# Recognizing a charged helix and a greasy loop on a DUF47 protein

The site on this DUF47 family protein, from the Asgard group, posed a mixed chemical problem. A helical face rich in acids, with basic residues near either end, lay beside a loop of glycines and hydrophobic side chains. A binder had to accommodate both, while paying for any polar group it removed from water.

Target sequence: MSSESDRPRVLRAIKKCLSDAYEHCQEAMDALDEIGRGSIGTGMTPLIGGFAMSDPNDNYRTALIEVDRVEKSLKPLIKRYEDERINESHFKDEQVMKILQDIAQFEYQIILDKLSKRQGRETAWYRLRELSDKIEKVFRLVAEE

Starting 77-residue minibinder: SLEKIIFDYFLVPPRSRAGARSRMAQNKKLYEYLYKQAKSEEEKERIVAMYKEVSKYLKERLEKITKFLESMSRTLN

Predicted starting complex, target first:
Amino acid sequence: MSSESDRPRVLRAIKKCLSDAYEHCQEAMDALDEIGRGSIGTGMTPLIGGFAMSDPNDNYRTALIEVDRVEKSLKPLIKRYEDERINESHFKDEQVMKILQDIAQFEYQIILDKLSKRQGRETAWYRLRELSDKIEKVFRLVAEE
Amino acid sequence: SLEKIIFDYFLVPPRSRAGARSRMAQNKKLYEYLYKQAKSEEEKERIVAMYKEVSKYLKERLEKITKFLESMSRTLN
């Protein structure tokens, strides 16, 4: 079976993996934002008395769960990429393969290790934003095909 | 002012549907608390107006996020 006859199935699999990962990236970033908003909420306590601030421990836990889900969502795509079952013949725009390479090289364990220690909030946020931006760009390029 | 502080707190954009819904729940709890503490009809009116403005913003964000995710889903075909 040629790679061109497989193109619709490959594109479908890629889009699903990327869509799921994108949503989990955004949920992780929201949880990390809540940790930063906790500092702002502390400043609000005298004004609104007794209104509950978010718990940083819960927010770190949520971020960990969502980052793990990003990795799991992308695993089928990364396996196809590493097995060379995704190649340039599947895409009209040459940039797609380069961006997929960057996505496949994303380092989860460093982020997971730091977040489990309640560290690395800002770094994790920026790395997740970069990942979600790459995912969105692949979607835009593939949609134009 | 209290209004400015509250708007600054809620206007950091949510990035996900779950985030938008969480902010909606926080907004409802906060304004129920503030309404209960209000001492005048004028103050109550300001609290309701502020709740509506933040609620409208969050609903618009939720709709925009939902439409974007639906757009991504449709490109699977």
């Amino acid at each position: 079976m040629s790679s061109e006859s497989d193109r619709p199935r490959v594109l479908r699999a890629i889009k699903k993996c990327l869509s799921d990962a994108y949503e989990h990236c955004q949920e992780a970033m929201d949880a990390l934002d809540e940790i930063g908003r906790g500092s702002i909420g502390t400043g609000m306590t005298p004004l609104i008395g007794g209104f509950a601030m978010s718990d940083p421990n819960d927010n770190y836990r949520t971020a960990l769960i969502e980052v793990d889900r990003v990795e799991k969502s992308l695993k089928p795509l990364i396996k196809r990429y590493e097995d060379e079952r995704i190649n340039e013949s599947h895409f009209k725009d040459e940039q797609v393969m380069k961006i997929l390479q960057d996505i496949a090289q994303f380092e989860y364990q460093i982020i997971l290790d730091k977040l489990s220690k309640r560290q690395g909030r800002e770094t994790a946020w920026y790395r997740l934003r970069e990942l979600s931006d790459k995912i969105e760009k692949v979607f835009r390029l593939v949609a134009e095909e | 002012s209290l209004e400015k502080i509250i708007f600054d707190y809620f206007l950091v954009p949510p990035r996900s549907r779950a985030g938008a819904r969480s902010r909606m729940a926080q907004n409802k709890k906060l304004y129920e608390y503030l309404y209960k503490q209000a001492k005048s009809e004028e103050e109550k009116e300001r609290i309701v107006a502020m709740y509506k403005e933040v609620s409208k913003y969050l609903k618009e964000r939720l709709e925009k996020i939902t439409k974007f995710l639906e757009s991504m889903s449709r490109t699977l075909n």

All structures and binding effects described here were computed, not measured. Each variant carried one mutation and was compared with the current lead, initially the starting design.

## Helices 1 and 2 against the target's loop and Arg37

Y33I replaced a tyrosine in binder helix 2 that packed on target Ile48 and hydrogen-bonded to the backbone of Ile48 and Gly49. The mutation was predicted to be harmless, and the lead was unchanged. Isoleucine gave up the hydrogen bonds but lay against target Ile48 and Phe51, so hydrophobic contact may have compensated.

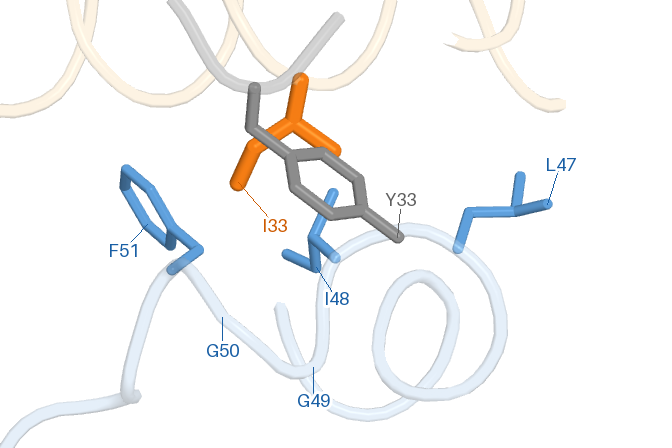
Y33I beside target Leu47 through Phe51, with the old side chain in gray, the new one in orange and target residues in blue. Each close-up shows one of several predicted models, with close polar atoms joined by dashes; the text follows the consensus of the predictions, so the two can differ.

In the same helix, Q26H altered a glutamine that hydrogen-bonded to target Arg37. This was expected to reduce affinity. Histidine rested on target Phe51 instead, and its rigid ring probably could not reproduce the polar contact of a flexible amide.

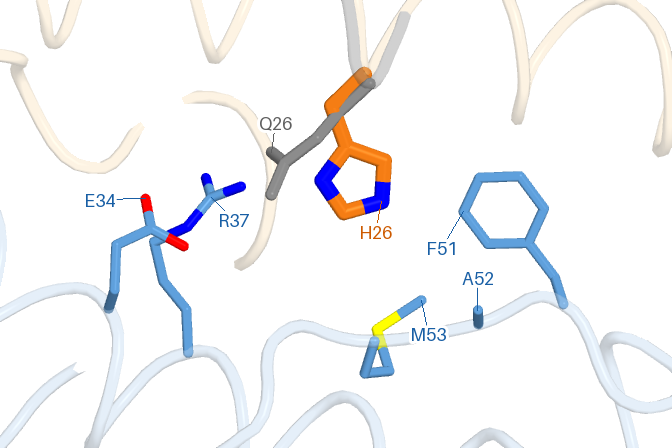
Q26H with target Glu34, Arg37, Phe51 and Met53.

F10Y added a hydroxyl to a helix 1 phenylalanine that only grazed target Arg37. The modelled interface was about as good as before. Tyrosine found no lasting partner, and although a few contacts shifted elsewhere, the position seemed peripheral.

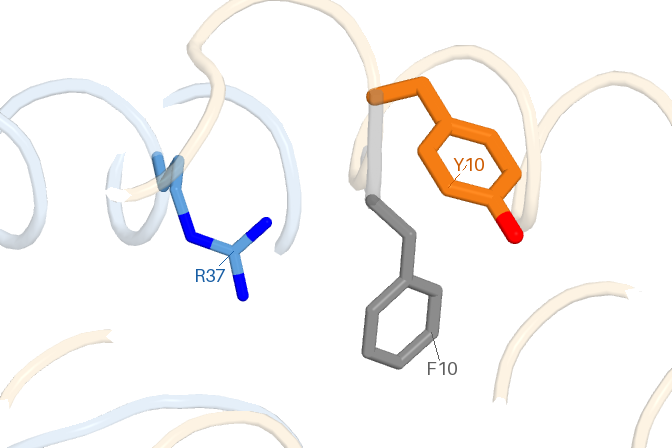
F10Y near target Arg37.

L30A shortened a helix 2 leucine that packed on target Phe51. The predicted effect was harmful. Alanine still reached the ring, but a methyl group presumably covered much less of this hydrophobic surface.

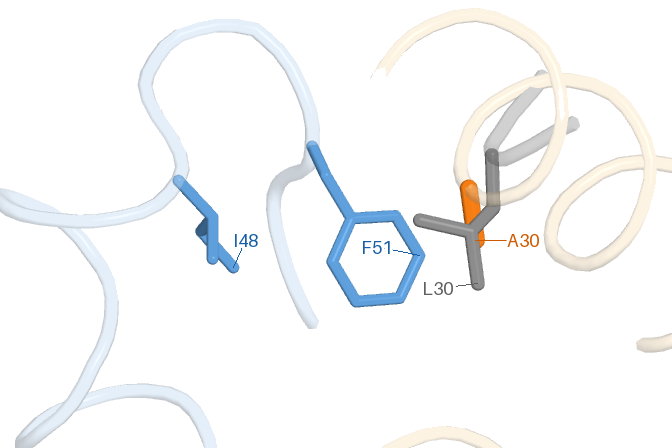
L30A with target Ile48 and Phe51.

L2A made the same truncation near the start of helix 1, where leucine leaned on target Ile48. It was expected neither to help nor to hurt. Alanine settled against target Leu47, suggesting that bulk mattered less at this edge.

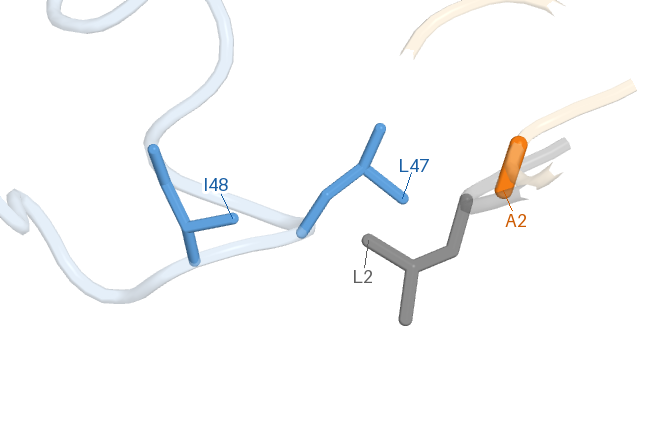
L2A beside target Leu47 and Ile48.

R23F removed a helix 2 arginine that formed a salt bridge with target Glu34 and packed on target Arg37, despite their like charges. The modelled interface deteriorated. Phenylalanine kept the packing but not the salt bridge, and binder Tyr9 lost its backbone hydrogen bond to Arg37. A flexible cation apparently suited this charged patch better than a ring, even with a positive neighbor.

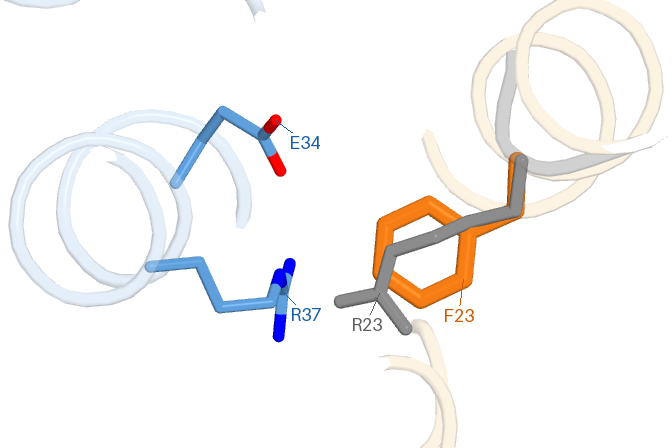
R23F with target Glu34 and Arg37.

L34I moved the branch point of a helix 2 side chain that barely reached target Ile48. Predicted affinity stayed about level. Isoleucine made no persistent target contact, and there had probably been little to lose.

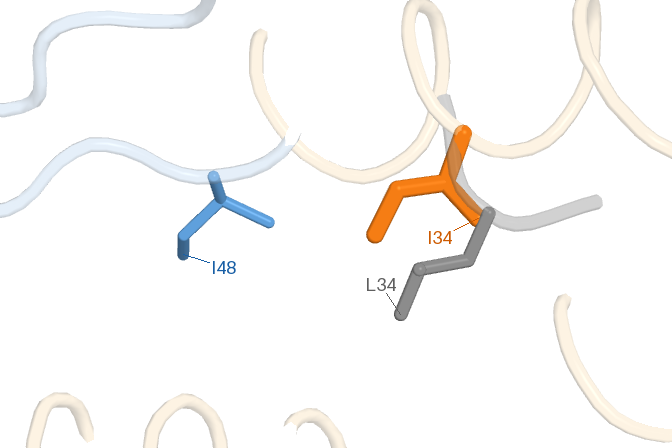
L34I near target Ile48.

## Helix 3 against the target's Lys15 and Tyr22

Near the binder's C terminus, L76Q exchanged a leucine that lay on target Lys15 and Lys16. The change was predicted to be harmless. Glutamine did not engage the target steadily, and the backbone of binder Thr75 lost its hydrogen bond to Lys15. Such contacts with flexible lysines may have been worth little.

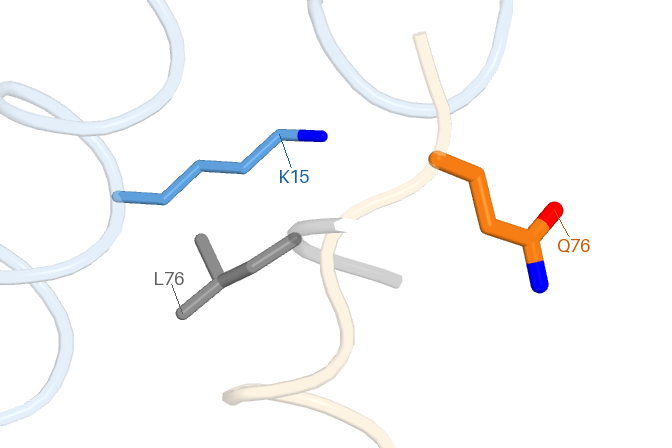
L76Q near target Lys15, with the old binder laid onto the new pose.

F68E put an acid in place of a phenylalanine that packed on target Tyr22 and Glu136. The mutation was expected to enhance affinity, and this variant became the current lead. Glutamate had no stable target partner, while binder Leu69 took up packing on Tyr22 and binder Met72 left target Ser19. Removing the ring may have let the helix settle differently, but the contacts did not clearly explain the gain.

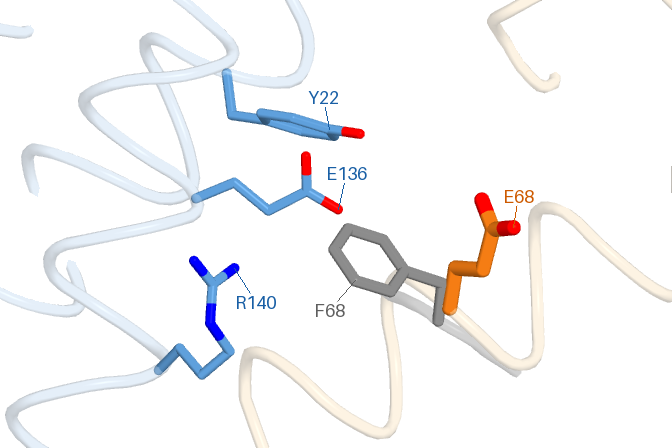
F68E with target Tyr22, Glu136 and Arg140.

## The charged center and the neighboring helix 1

V12R introduced a positive charge in the loop after binder helix 1, where valine had no consistent target contact. The model indicated no real change. The arginine came close to target Arg37, but may have been exposed enough for water to screen the repulsion.

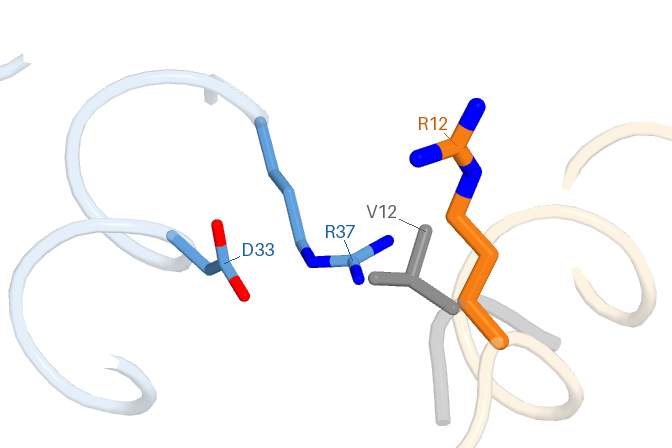
V12R near target Asp33 and Arg37.

R23W returned to binder Arg23, whose only notable interaction in the current lead was its proximity to the like charge of target Arg37. The mutation was expected to hurt. Tryptophan packed on Arg37 and hydrogen-bonded to target Glu34, yet binder Ile5 lost target Met44, and binder Gln26 lost a hydrogen bond to the backbone of target Met53. As with phenylalanine, a bulky neutral ring seemed to disturb the surrounding contacts.

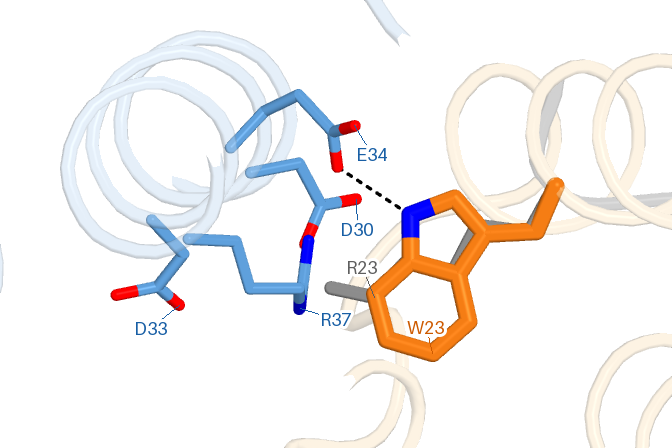
R23W among target Asp30, Asp33, Glu34 and Arg37.

I5E changed the helix 1 isoleucine that rested on target Met44. The modelled interface improved, and this variant became the current lead, carrying F68E with it. Glutamate only brushed target Leu47, Ile48 and Gly49. However, binder Tyr9 gained packing on Ile48, and binder Arg15 regained a salt bridge to target Asp33 seen in the starting design. The benefit was probably indirect, arising from a small adjustment in fit.

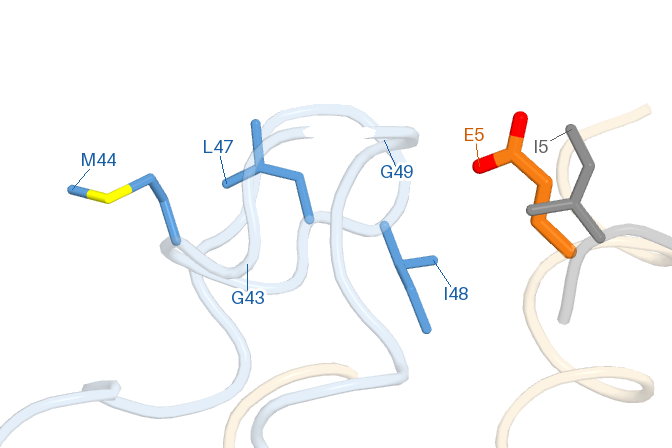
I5E near target Met44, Leu47, Ile48 and Gly49.

R15E reversed the charge of that arginine in the binder's loop. Besides pairing with target Asp33, it hydrogen-bonded to target Gln26 and packed on target Gln26, Met29, Asp30 and Trp125. The reversal was predicted to be harmful. Glutamate kept a backbone hydrogen bond to Asp30 and some packing, but lost the salt bridge, the hydrogen bond to Gln26 and the reach to Met29 and Trp125. A shorter, negative side chain was likely a poor match for this acidic surface.

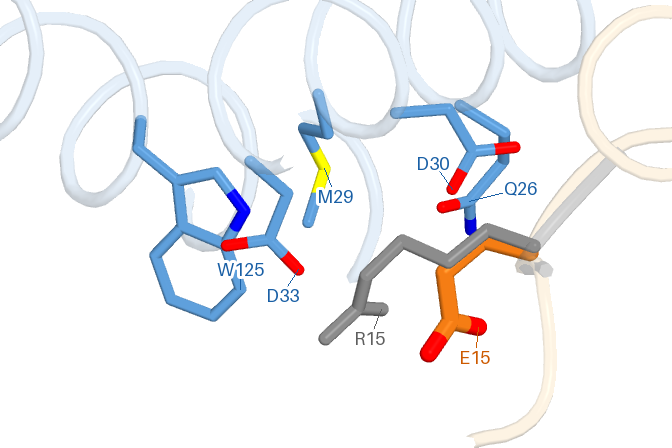
R15E with target Gln26, Met29, Asp30, Asp33 and Trp125.

## Helix 2 around the target's Phe51

Y33N revisited binder Tyr33, which now packed on target Phe51. No appreciable effect on affinity was predicted, so the lead stood. Asparagine also touched Phe51, and binder Leu34 and Gln37 moved onto the ring as binder Lys29 left it. Together with Y33I, this suggested that the position did not need an aromatic residue.

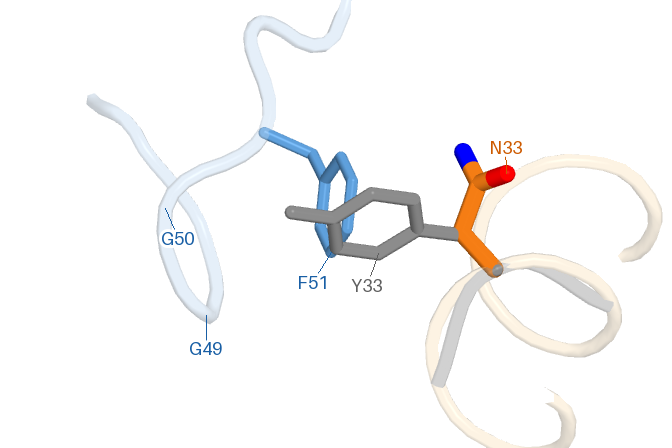
Y33N beside target Gly49, Gly50 and Phe51.

K29R exchanged one long cation for another where the binder's lysine lay against target Phe51. The swap was predicted to be harmless. Arginine packed on the same ring, presumably serving equally well, although some contacts at the binder's C terminus were lost.

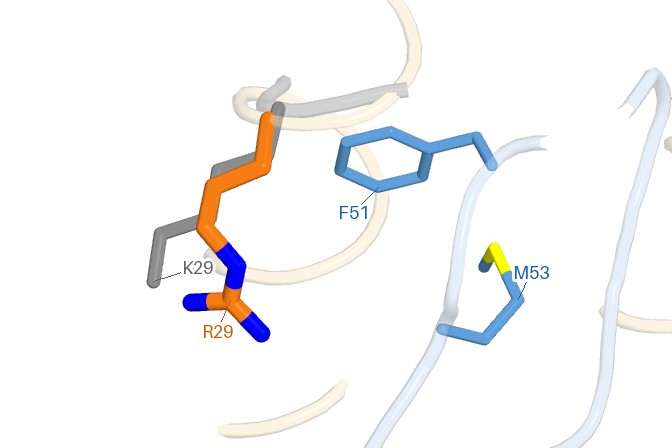
K29R with target Phe51 and Met53.

## The end of helix 3

S73W greatly enlarged a binder serine that only skimmed target Lys15 and Ser19. The modelled interface neither improved nor deteriorated. Tryptophan packed on both residues and hydrogen-bonded to Ser19, and its backbone bonded to Lys15, while binder Leu76 lost target Ile14. The new contacts at this polar rim may simply have offset that loss.

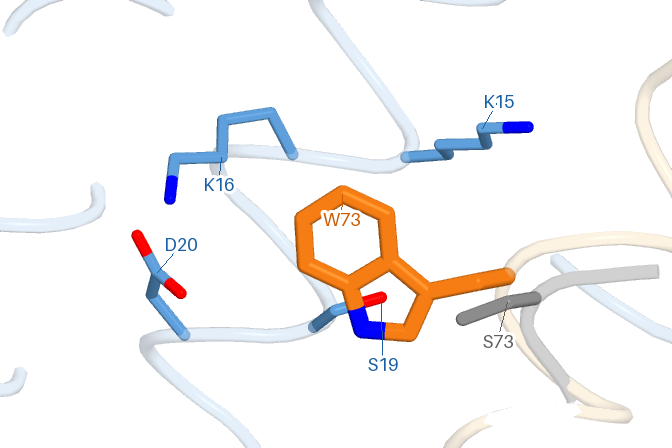
S73W with target Lys15, Lys16, Ser19 and Asp20.

## What the site asks of a binder

The best design combined F68E and I5E. It was predicted to bind better than the starting design, and its interface was modelled with confidence.

Final sequence: SLEKEIFDYFLVPPRSRAGARSRMAQNKKLYEYLYKQAKSEEEKERIVAMYKEVSKYLKERLEKITKELESMSRTLN

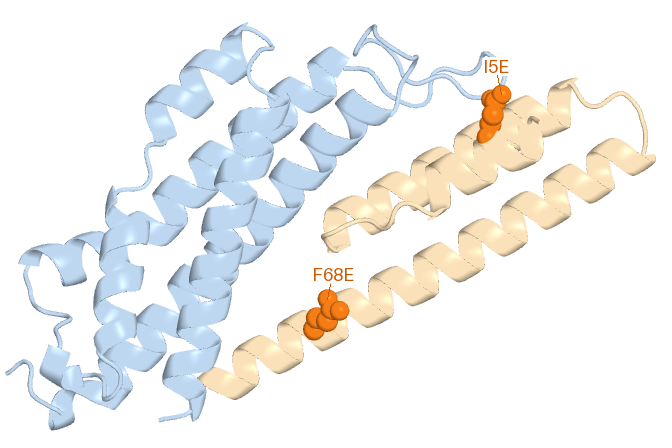
The final complex, with the target in pale blue, the binder in pale orange and the side chains at positions 5 and 68 as orange spheres.

The predictions favored a polar center with hydrophobic support. At binder position 15 they favored a long cation that could pair with target Asp33 and reach Met29 and Trp125. They also preferred arginine at binder position 23 and glutamine at 26, both of which engaged target Glu34 in the final model. Binder position 30 called for a substantial hydrophobic side chain, with leucine covering target Ile48, Phe51 and Met53. Binder Tyr9, Ser16, Arg17, Leu69 and Met72 also made up the interface, but their requirements were not tested.

At binder positions 5 and 68, glutamate was favored over the original hydrophobic residues despite making little or no direct contact. Positions 2, 10, 12, 29, 33, 34, 73 and 76 tolerated the mutations tried, and extra contacts alone did not ensure a predicted gain. The changes to avoid, on these predictions, were an acid at 15, an aromatic ring at 23, histidine at 26 and truncation to alanine at 30.